The target is a glyoxalase/fosfomycin resistance/dioxygenase domain-containing protein from Bacillaceae: MRFHHLGLEVFSIDDSLSFYCGYLQFELEQVLLLGGEKIYFLTNGGLRLELVESKEAPNMHICFEVKEFPANLPADKEYHSYENGWESCFFNNGEGQLIELLKRN

The starting design is a 74-residue minibinder: QSINDAVAEVMRKIPDDVIRYMTKTYAKALGMPRSFVRKVDQANSADIRELLKRLSRAAAAASGGRLRRRRRRR

Here is the predicted structure of the unmutated complex.
Amino acid sequence: MRFHHLGLEVFSIDDSLSFYCGYLQFELEQVLLLGGEKIYFLTNGGLRLELVESKEAPNMHICFEVKEFPANLPADKEYHSYENGWESCFFNNGEGQLIELLKRN
Amino acid sequence: QSINDAVAEVMRKIPDDVIRYMTKTYAKALGMPRSFVRKVDQANSADIRELLKRLSRAAAAASGGRLRRRRRRR
């Protein structure tokens, strides 16, 4: 298991890109359209950010890449499959932190 | 190593400016007063991480505990 990204729902993608790319020197790595969401990946050193614009109550998550999903995930777990072959599982860690496990095939 | 240990390691390594911007974003979304946002601007490294942890828990509760909210847009 290794760190993949910090996921951030942001109110204004333009303001966030201005801050991260313009002020903090993050680089735009990739833009994806998955499940009708436009997803921006930014990198700086060993940190990857996943930005998605949301006008509702925003959330954040930490994503770890795994080879296989563990068997004993919390009951609130939610599995997703994407058209690019990625699979993910979201769950809360019992301390209010939303976790994503990402399996890339 | 547990997922919680890995989370703690990641949180320590995230730059303070990133944590601070995230924390202000959540504070504004939760309707916190401008004095709270100024407190975040002035907080030291440990305090902003604690403030973010508290607000992240509140933000998850405000979403109704629904993990897939950002994936529901169709």

The site is largely hydrophobic. The binder's first helix lies on target strand residues F3, I62 and F64, while its second runs from target F19, Y20 and L24 to P58, N59 and M60. Its fourth helix meets target E95, and its arginine-rich tail reaches other glutamates. Every structure and binding outcome here comes from computation, not experiment. Each step mutates the baseline, the best design so far.

## Step 1: Positions 10, 67 and 71

V10→I, L67→Y and R71→K leave predicted binding about the same. Isoleucine keeps valine's contacts with target F3 and F64. The pose shifts, tyrosine covers less of the target than leucine did, and lysine loses the salt bridge to target E37. New tail contacts may compensate. The starting design remains the baseline.

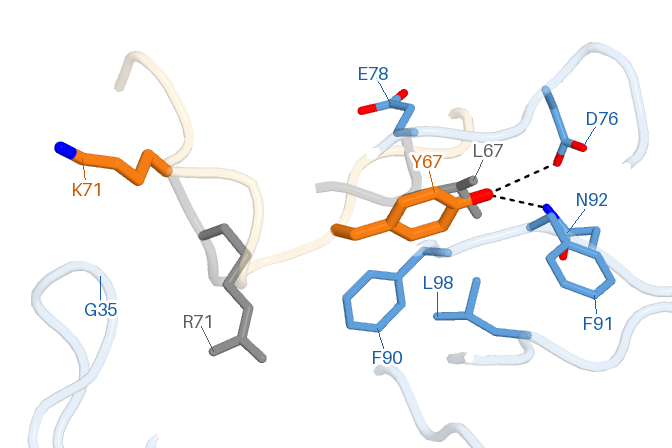
L67→Y and R71→K near target G35, F90 and L98, with old side chains gray, new ones orange and target residues blue. Throughout, dashed lines are the polar contacts of just the one model drawn; a bond that most other predictions lack is treated as absent in the text.

## Step 2: Positions 10, 17 and 60

V10→A, D17→V and A60→Q are predicted to improve binding. Alanine still reaches target F3 and F64, valine replaces a charge against the nonpolar target L24, and glutamine adds a hydrogen bond to target N59. Either of the last two changes could explain the gain. All three enter the baseline.

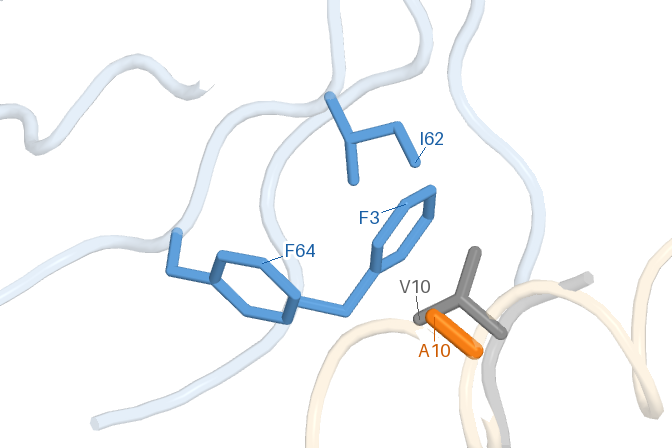
V10→A beside target F3, I62 and F64.

## Step 3: Positions 18, 26 and 62

With V18→F, Y26→F and A62→S, predicted affinity falls sharply. Binder residue 18 moves from target Y20 and F26 to G46 and L47, and residue 26, lacking its hydroxyl, loses its hydrogen bonds to the target backbone. Serine makes no lasting contact. The pose shifts, perhaps to accommodate the ring at 18.

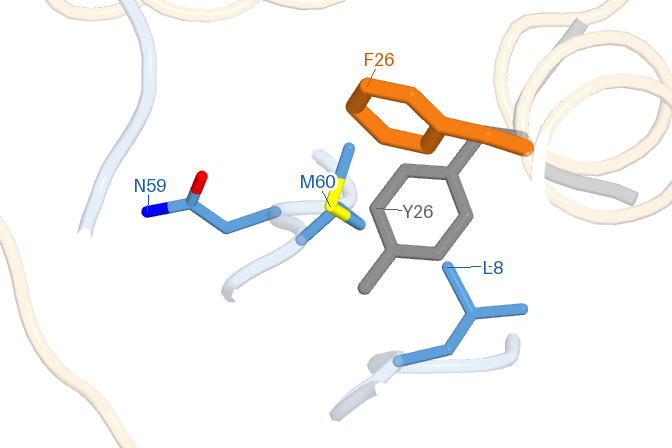
Y26→F near target L8, N59 and M60, with the old binder laid onto the new pose.

## Step 4: Positions 14, 17 and 26

I14→V, V17→I and Y26→F make little predicted difference and are not kept. The aliphatic replacements still touch target L47 and L24. Phenylalanine gives up the backbone hydrogen bonds but stays against target P58, N59 and M60, suggesting that the ring supplies much of tyrosine's contribution.

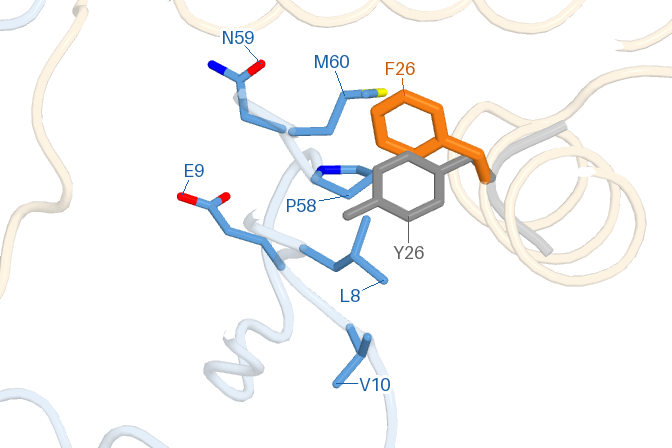
Y26→F among target L8, E9, P58, N59 and M60.

## Step 5: Positions 18, 63 and 73

V18→Y, S63→T and R73→H bring a predicted loss. Tyrosine forms a hydrogen bond to target N44 but leaves Y20, and the neighbouring binder V17 loses target L24. Since residues 63 and 73 hardly engage the target, crowding at 18 is the likeliest cause.

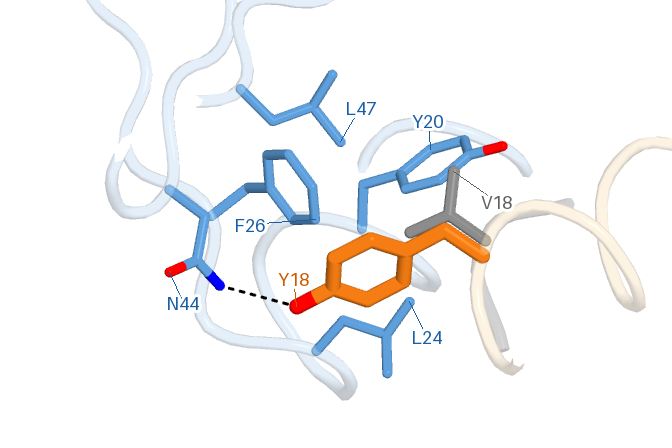
V18→Y among target Y20, L24, F26, N44 and L47.

## Step 6: Positions 6, 26 and 69

Predicted affinity holds roughly steady with A6→L, Y26→F and R69→G. Leucine adds target M1 to its contact with F64, and phenylalanine again preserves most of the ring packing. Glycine forfeits a hydrogen bond to target S54 and a salt bridge to E56, which are apparently dispensable or offset here. The baseline stands.

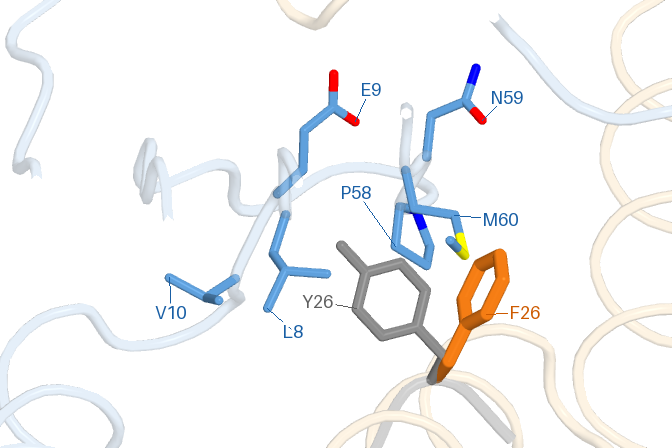
Y26→F beside target E9, P58, N59 and M60.

## Step 7: Positions 17, 18 and 57

V17→M, V18→F and R57→T are predicted to impair binding. Methionine only grazes target L24, and a ring at 18 once more abandons target Y20. Threonine keeps contact with target G96 and bonds to the E95 backbone, so the trouble probably lies in the second helix.

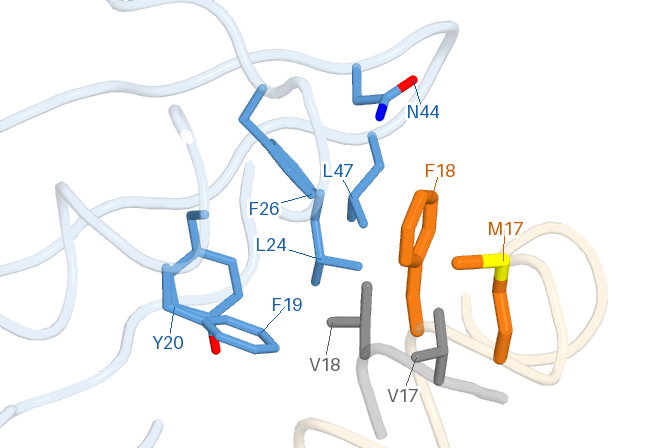
V18→F and V17→M near target Y20, L24, F26 and L47.

## Step 8: Positions 11, 26 and 67

The variant carrying M11→A, Y26→E and L67→F is far less likely to bind, by the model. No reliable pose emerges, so its contacts cannot be read. Trimming the methionine that covered target I62, or putting a charge near target L8 and M60, could plausibly be costly, but neither is isolated.

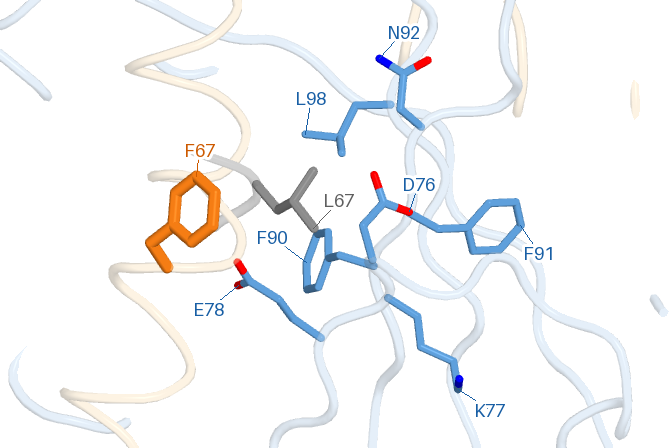
L67→F near target E78, F90, F91 and L98, with the variant laid onto the earlier design's pose.

## Step 9: Positions 7, 56 and 72

V7→Q, S56→T and R72→Y yield no clear predicted change. Glutamine extends beyond target F64 to I62, Q97 and I99, while threonine touches target M60 and bonds to Q97. Against this, tyrosine lets go of target G35, and hydrogen bonds to target N93 and N59 disappear elsewhere. The exchanges seem to cancel, and none is carried forward.

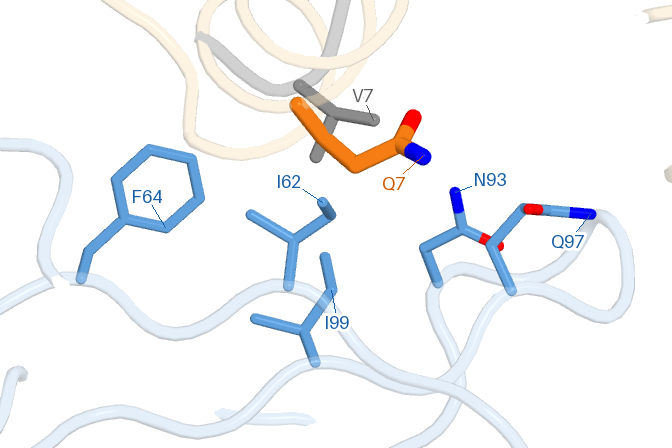
V7→Q among target I62, F64, Q97 and I99.

## Step 10: Positions 14, 53 and 69

After I14→V, K53→L and R69→G, predicted affinity falls. Valine remains on target L47, but leucine and glycine remove the salt bridges to target E95 and E56. The mutations at 14 and 69 appeared in neutral steps, which points tentatively to residue 53 or to the combined loss of charge.

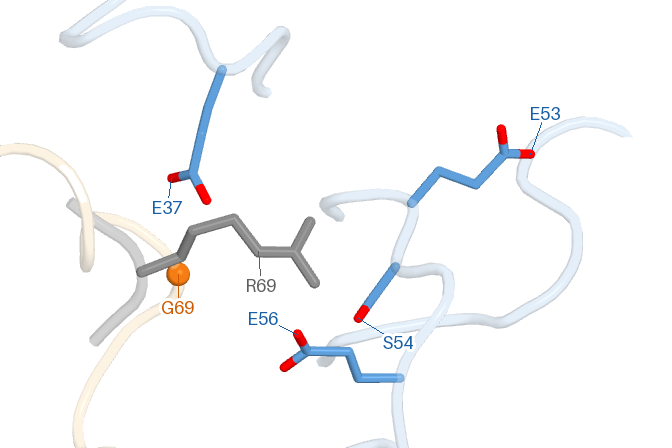
R69→G near target E37, S54 and E56.

## Step 11: Positions 21, 68 and 73

Y21→E, R68→E and R73→L make the design less likely to bind, by the model. Residue 21 keeps target F19 but loses Y20. Reversing the charge at 68 breaks salt bridges to target E37 and E50, leucine only brushes the surface, and the pose shifts. Both glutamates seem ill suited, one facing aromatic rings and the other acids.

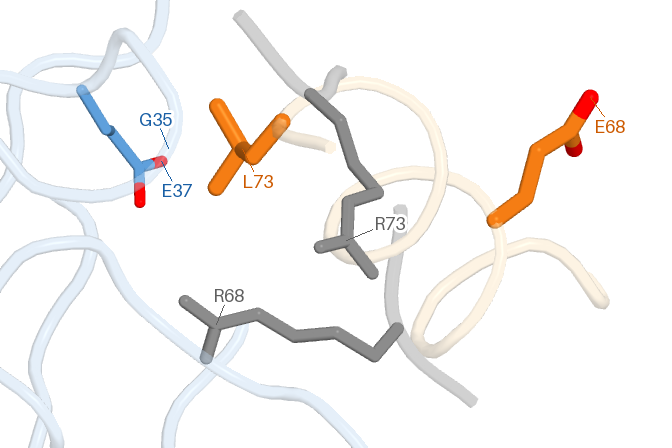
R68→E and R73→L near target G35 and E37, with the old binder laid onto the new pose.

## Step 12: Positions 18, 56 and 73

V18→M, S56→N and R73→Y leave predicted affinity about level, and the baseline stays. Unlike the rings tried at 18, flexible methionine retains target Y20 while reaching L24, L47 and L49. Tyrosine meets target E83. Lost bonds to target G96 and E95 may offset this extra packing.

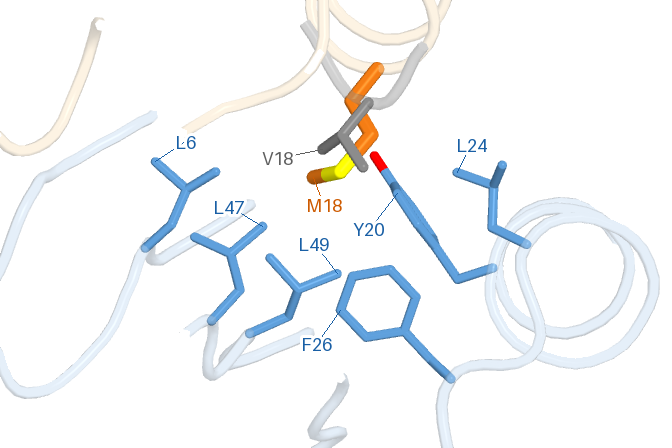
V18→M among target Y20, L24, F26, L47 and L49.

## Step 13: Positions 26, 56 and 69

Y26→H, S56→A and R69→G produce a predicted gain. Histidine, a smaller polar ring, keeps the hydrogen bonds to the backbone of target E9 and N59. Alanine and glycine shed polar contacts, but binder L30 and L55 now rest on target A57 and M60, and binder R66 bonds to the backbone of target A57. Smaller side chains may let the binder settle more closely, though no single mutation can be credited. This becomes the baseline.

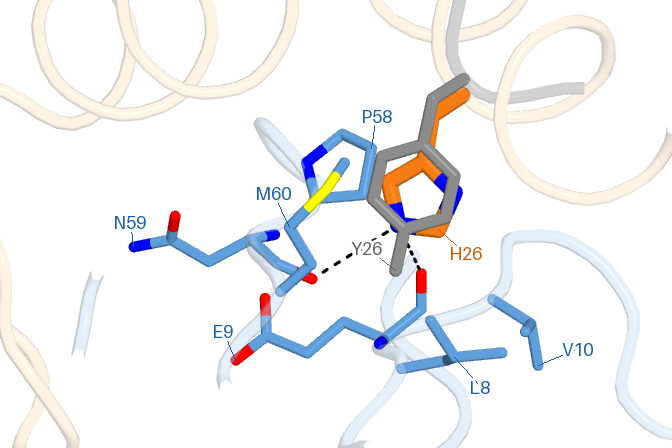
Y26→H among target L8, E9, P58, N59 and M60.

## Step 14: Positions 18, 53 and 70

With V18→I, K53→L and R70→S, predicted binding is essentially unchanged. Isoleucine keeps target Y20 and F26, and residue 70 has no stable contact to lose. Leucine again removes the salt bridge to target E95, so that bridge alone is an unconvincing explanation for step 10. These mutations are not retained.

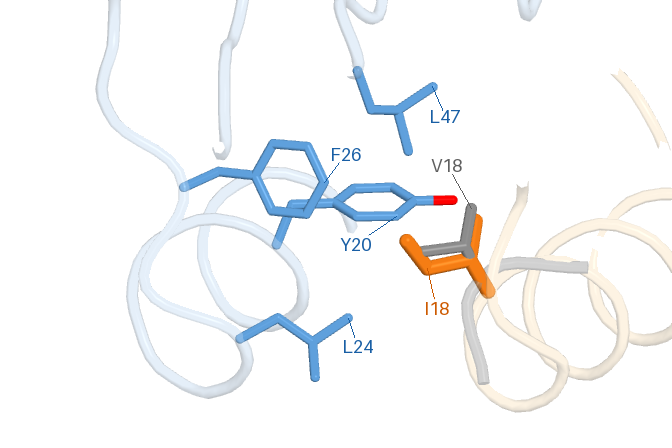
V18→I beside target Y20, L24, F26 and L47.

## Step 15: Positions 10, 26 and 55

A10→W, H26→Y and L55→Y cause a large predicted loss. Tryptophan spreads over target F3, I62 and F64, and residue 26 keeps its backbone hydrogen bonds. However, residue 55 trades packing on target M60 for a bond to the P58 backbone, and binder L30 leaves target A57 and P58. The added bulk may undo the fit reached in step 13.

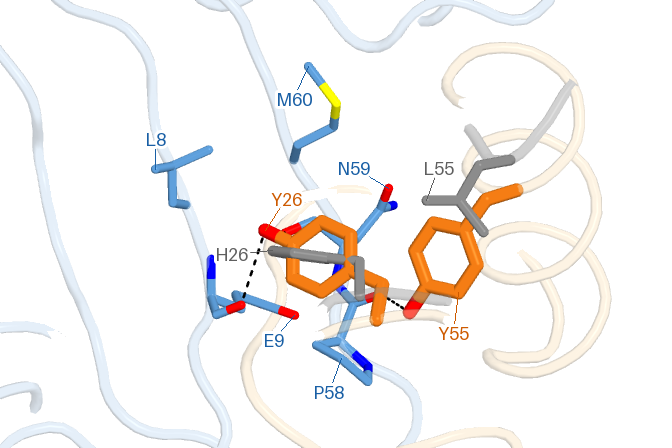
H26→Y and L55→Y near target E9, P58, N59 and M60.

## Step 16: Positions 18, 26 and 60

V18→A, H26→Y and Q60→E are predicted to impair binding severely. Alanine no longer reaches target Y20, F26 or L47, and glutamate loses glutamine's hydrogen bonds to target N59 and N92. In the shifted pose, tyrosine bonds to the backbone of target N59 and M60, and the first helix loses contacts with target F3 and F64. Several anchors appear to weaken together.

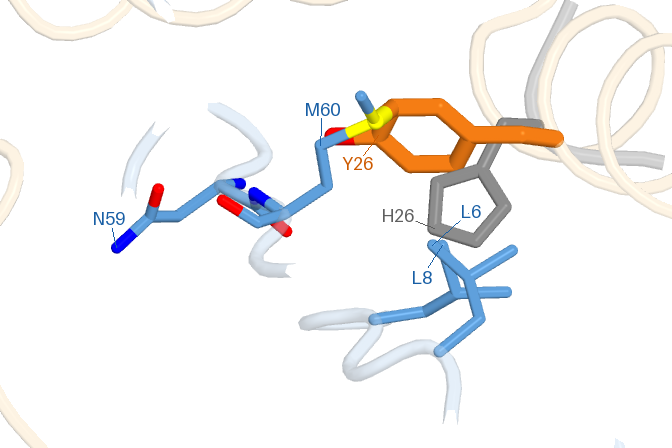
H26→Y near target L8, N59 and M60, with the old binder laid onto the new pose.

## Step 17: Positions 21, 53 and 66

Predicted affinity falls steeply with Y21→M, K53→R and R66→K. Methionine loses target Y20, as does binder V18. The other mutations conserve charge but not geometry: residue 53 loses its salt bridge to target E95, and residue 66 its bonds to target E9, A57 and N59. Given step 14, positions 21 and 66 are the likelier causes.

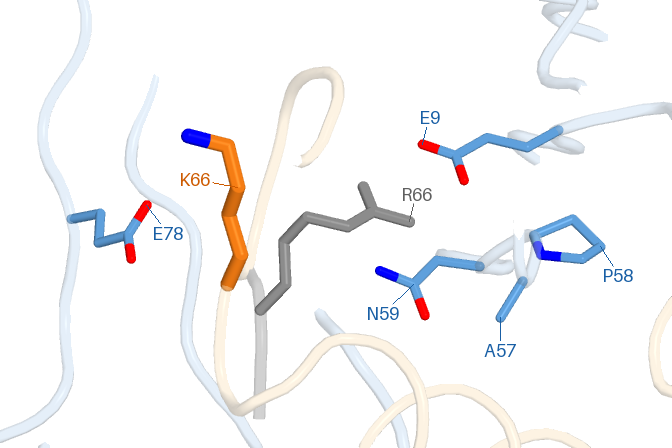
R66→K near target E9, A57, N59 and E78.

## The resulting design

The best design overall comes from step 13. It carries V10→A, D17→V, Y26→H, S56→A, A60→Q and R69→G, and is predicted to bind better than the start.

Its sequence is: QSINDAVAEAMRKIPDVVIRYMTKTHAKALGMPRSFVRKVDQANSADIRELLKRLARAAQAASGGRLRGRRRRR

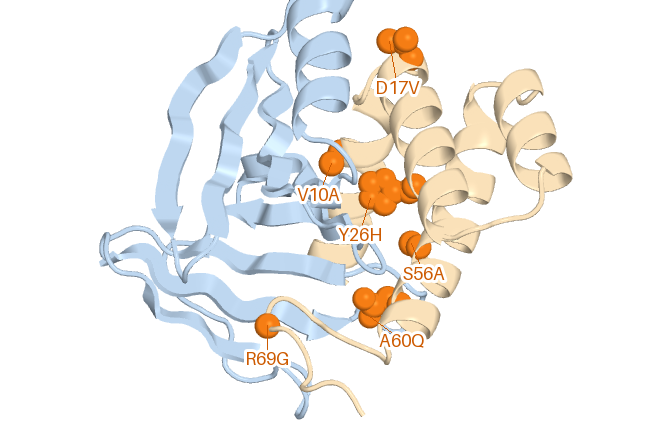
The whole final complex, with the target pale blue, the binder pale orange and side chains that differ from the start as orange spheres.

The predictions favor a closely fitted hydrophobic face with well-placed polar groups, although grouped mutations make each preference an inference. Binder I3, A6, V7, A10 and M11 cover the target's strands, and L67 lies against target F90, F91 and L98. The patch around target Y20 suits a nonpolar residue at 17, tyrosine at 21, and valine, isoleucine or methionine at 18. The stretch from target A57 to M60 suits histidine at 26, leucines at 30 and 55, and glutamine at 60. In the tail, arginines at 66 and 68 pair with target glutamates, whereas those at 69 and 70 appear expendable.

The changes to avoid, by the model, are an aromatic ring or alanine at 18, loss of the ring at 21, added bulk at 10, 26 and 55 together, lysine at 66, and glutamate at 21, 26, 60 or 68.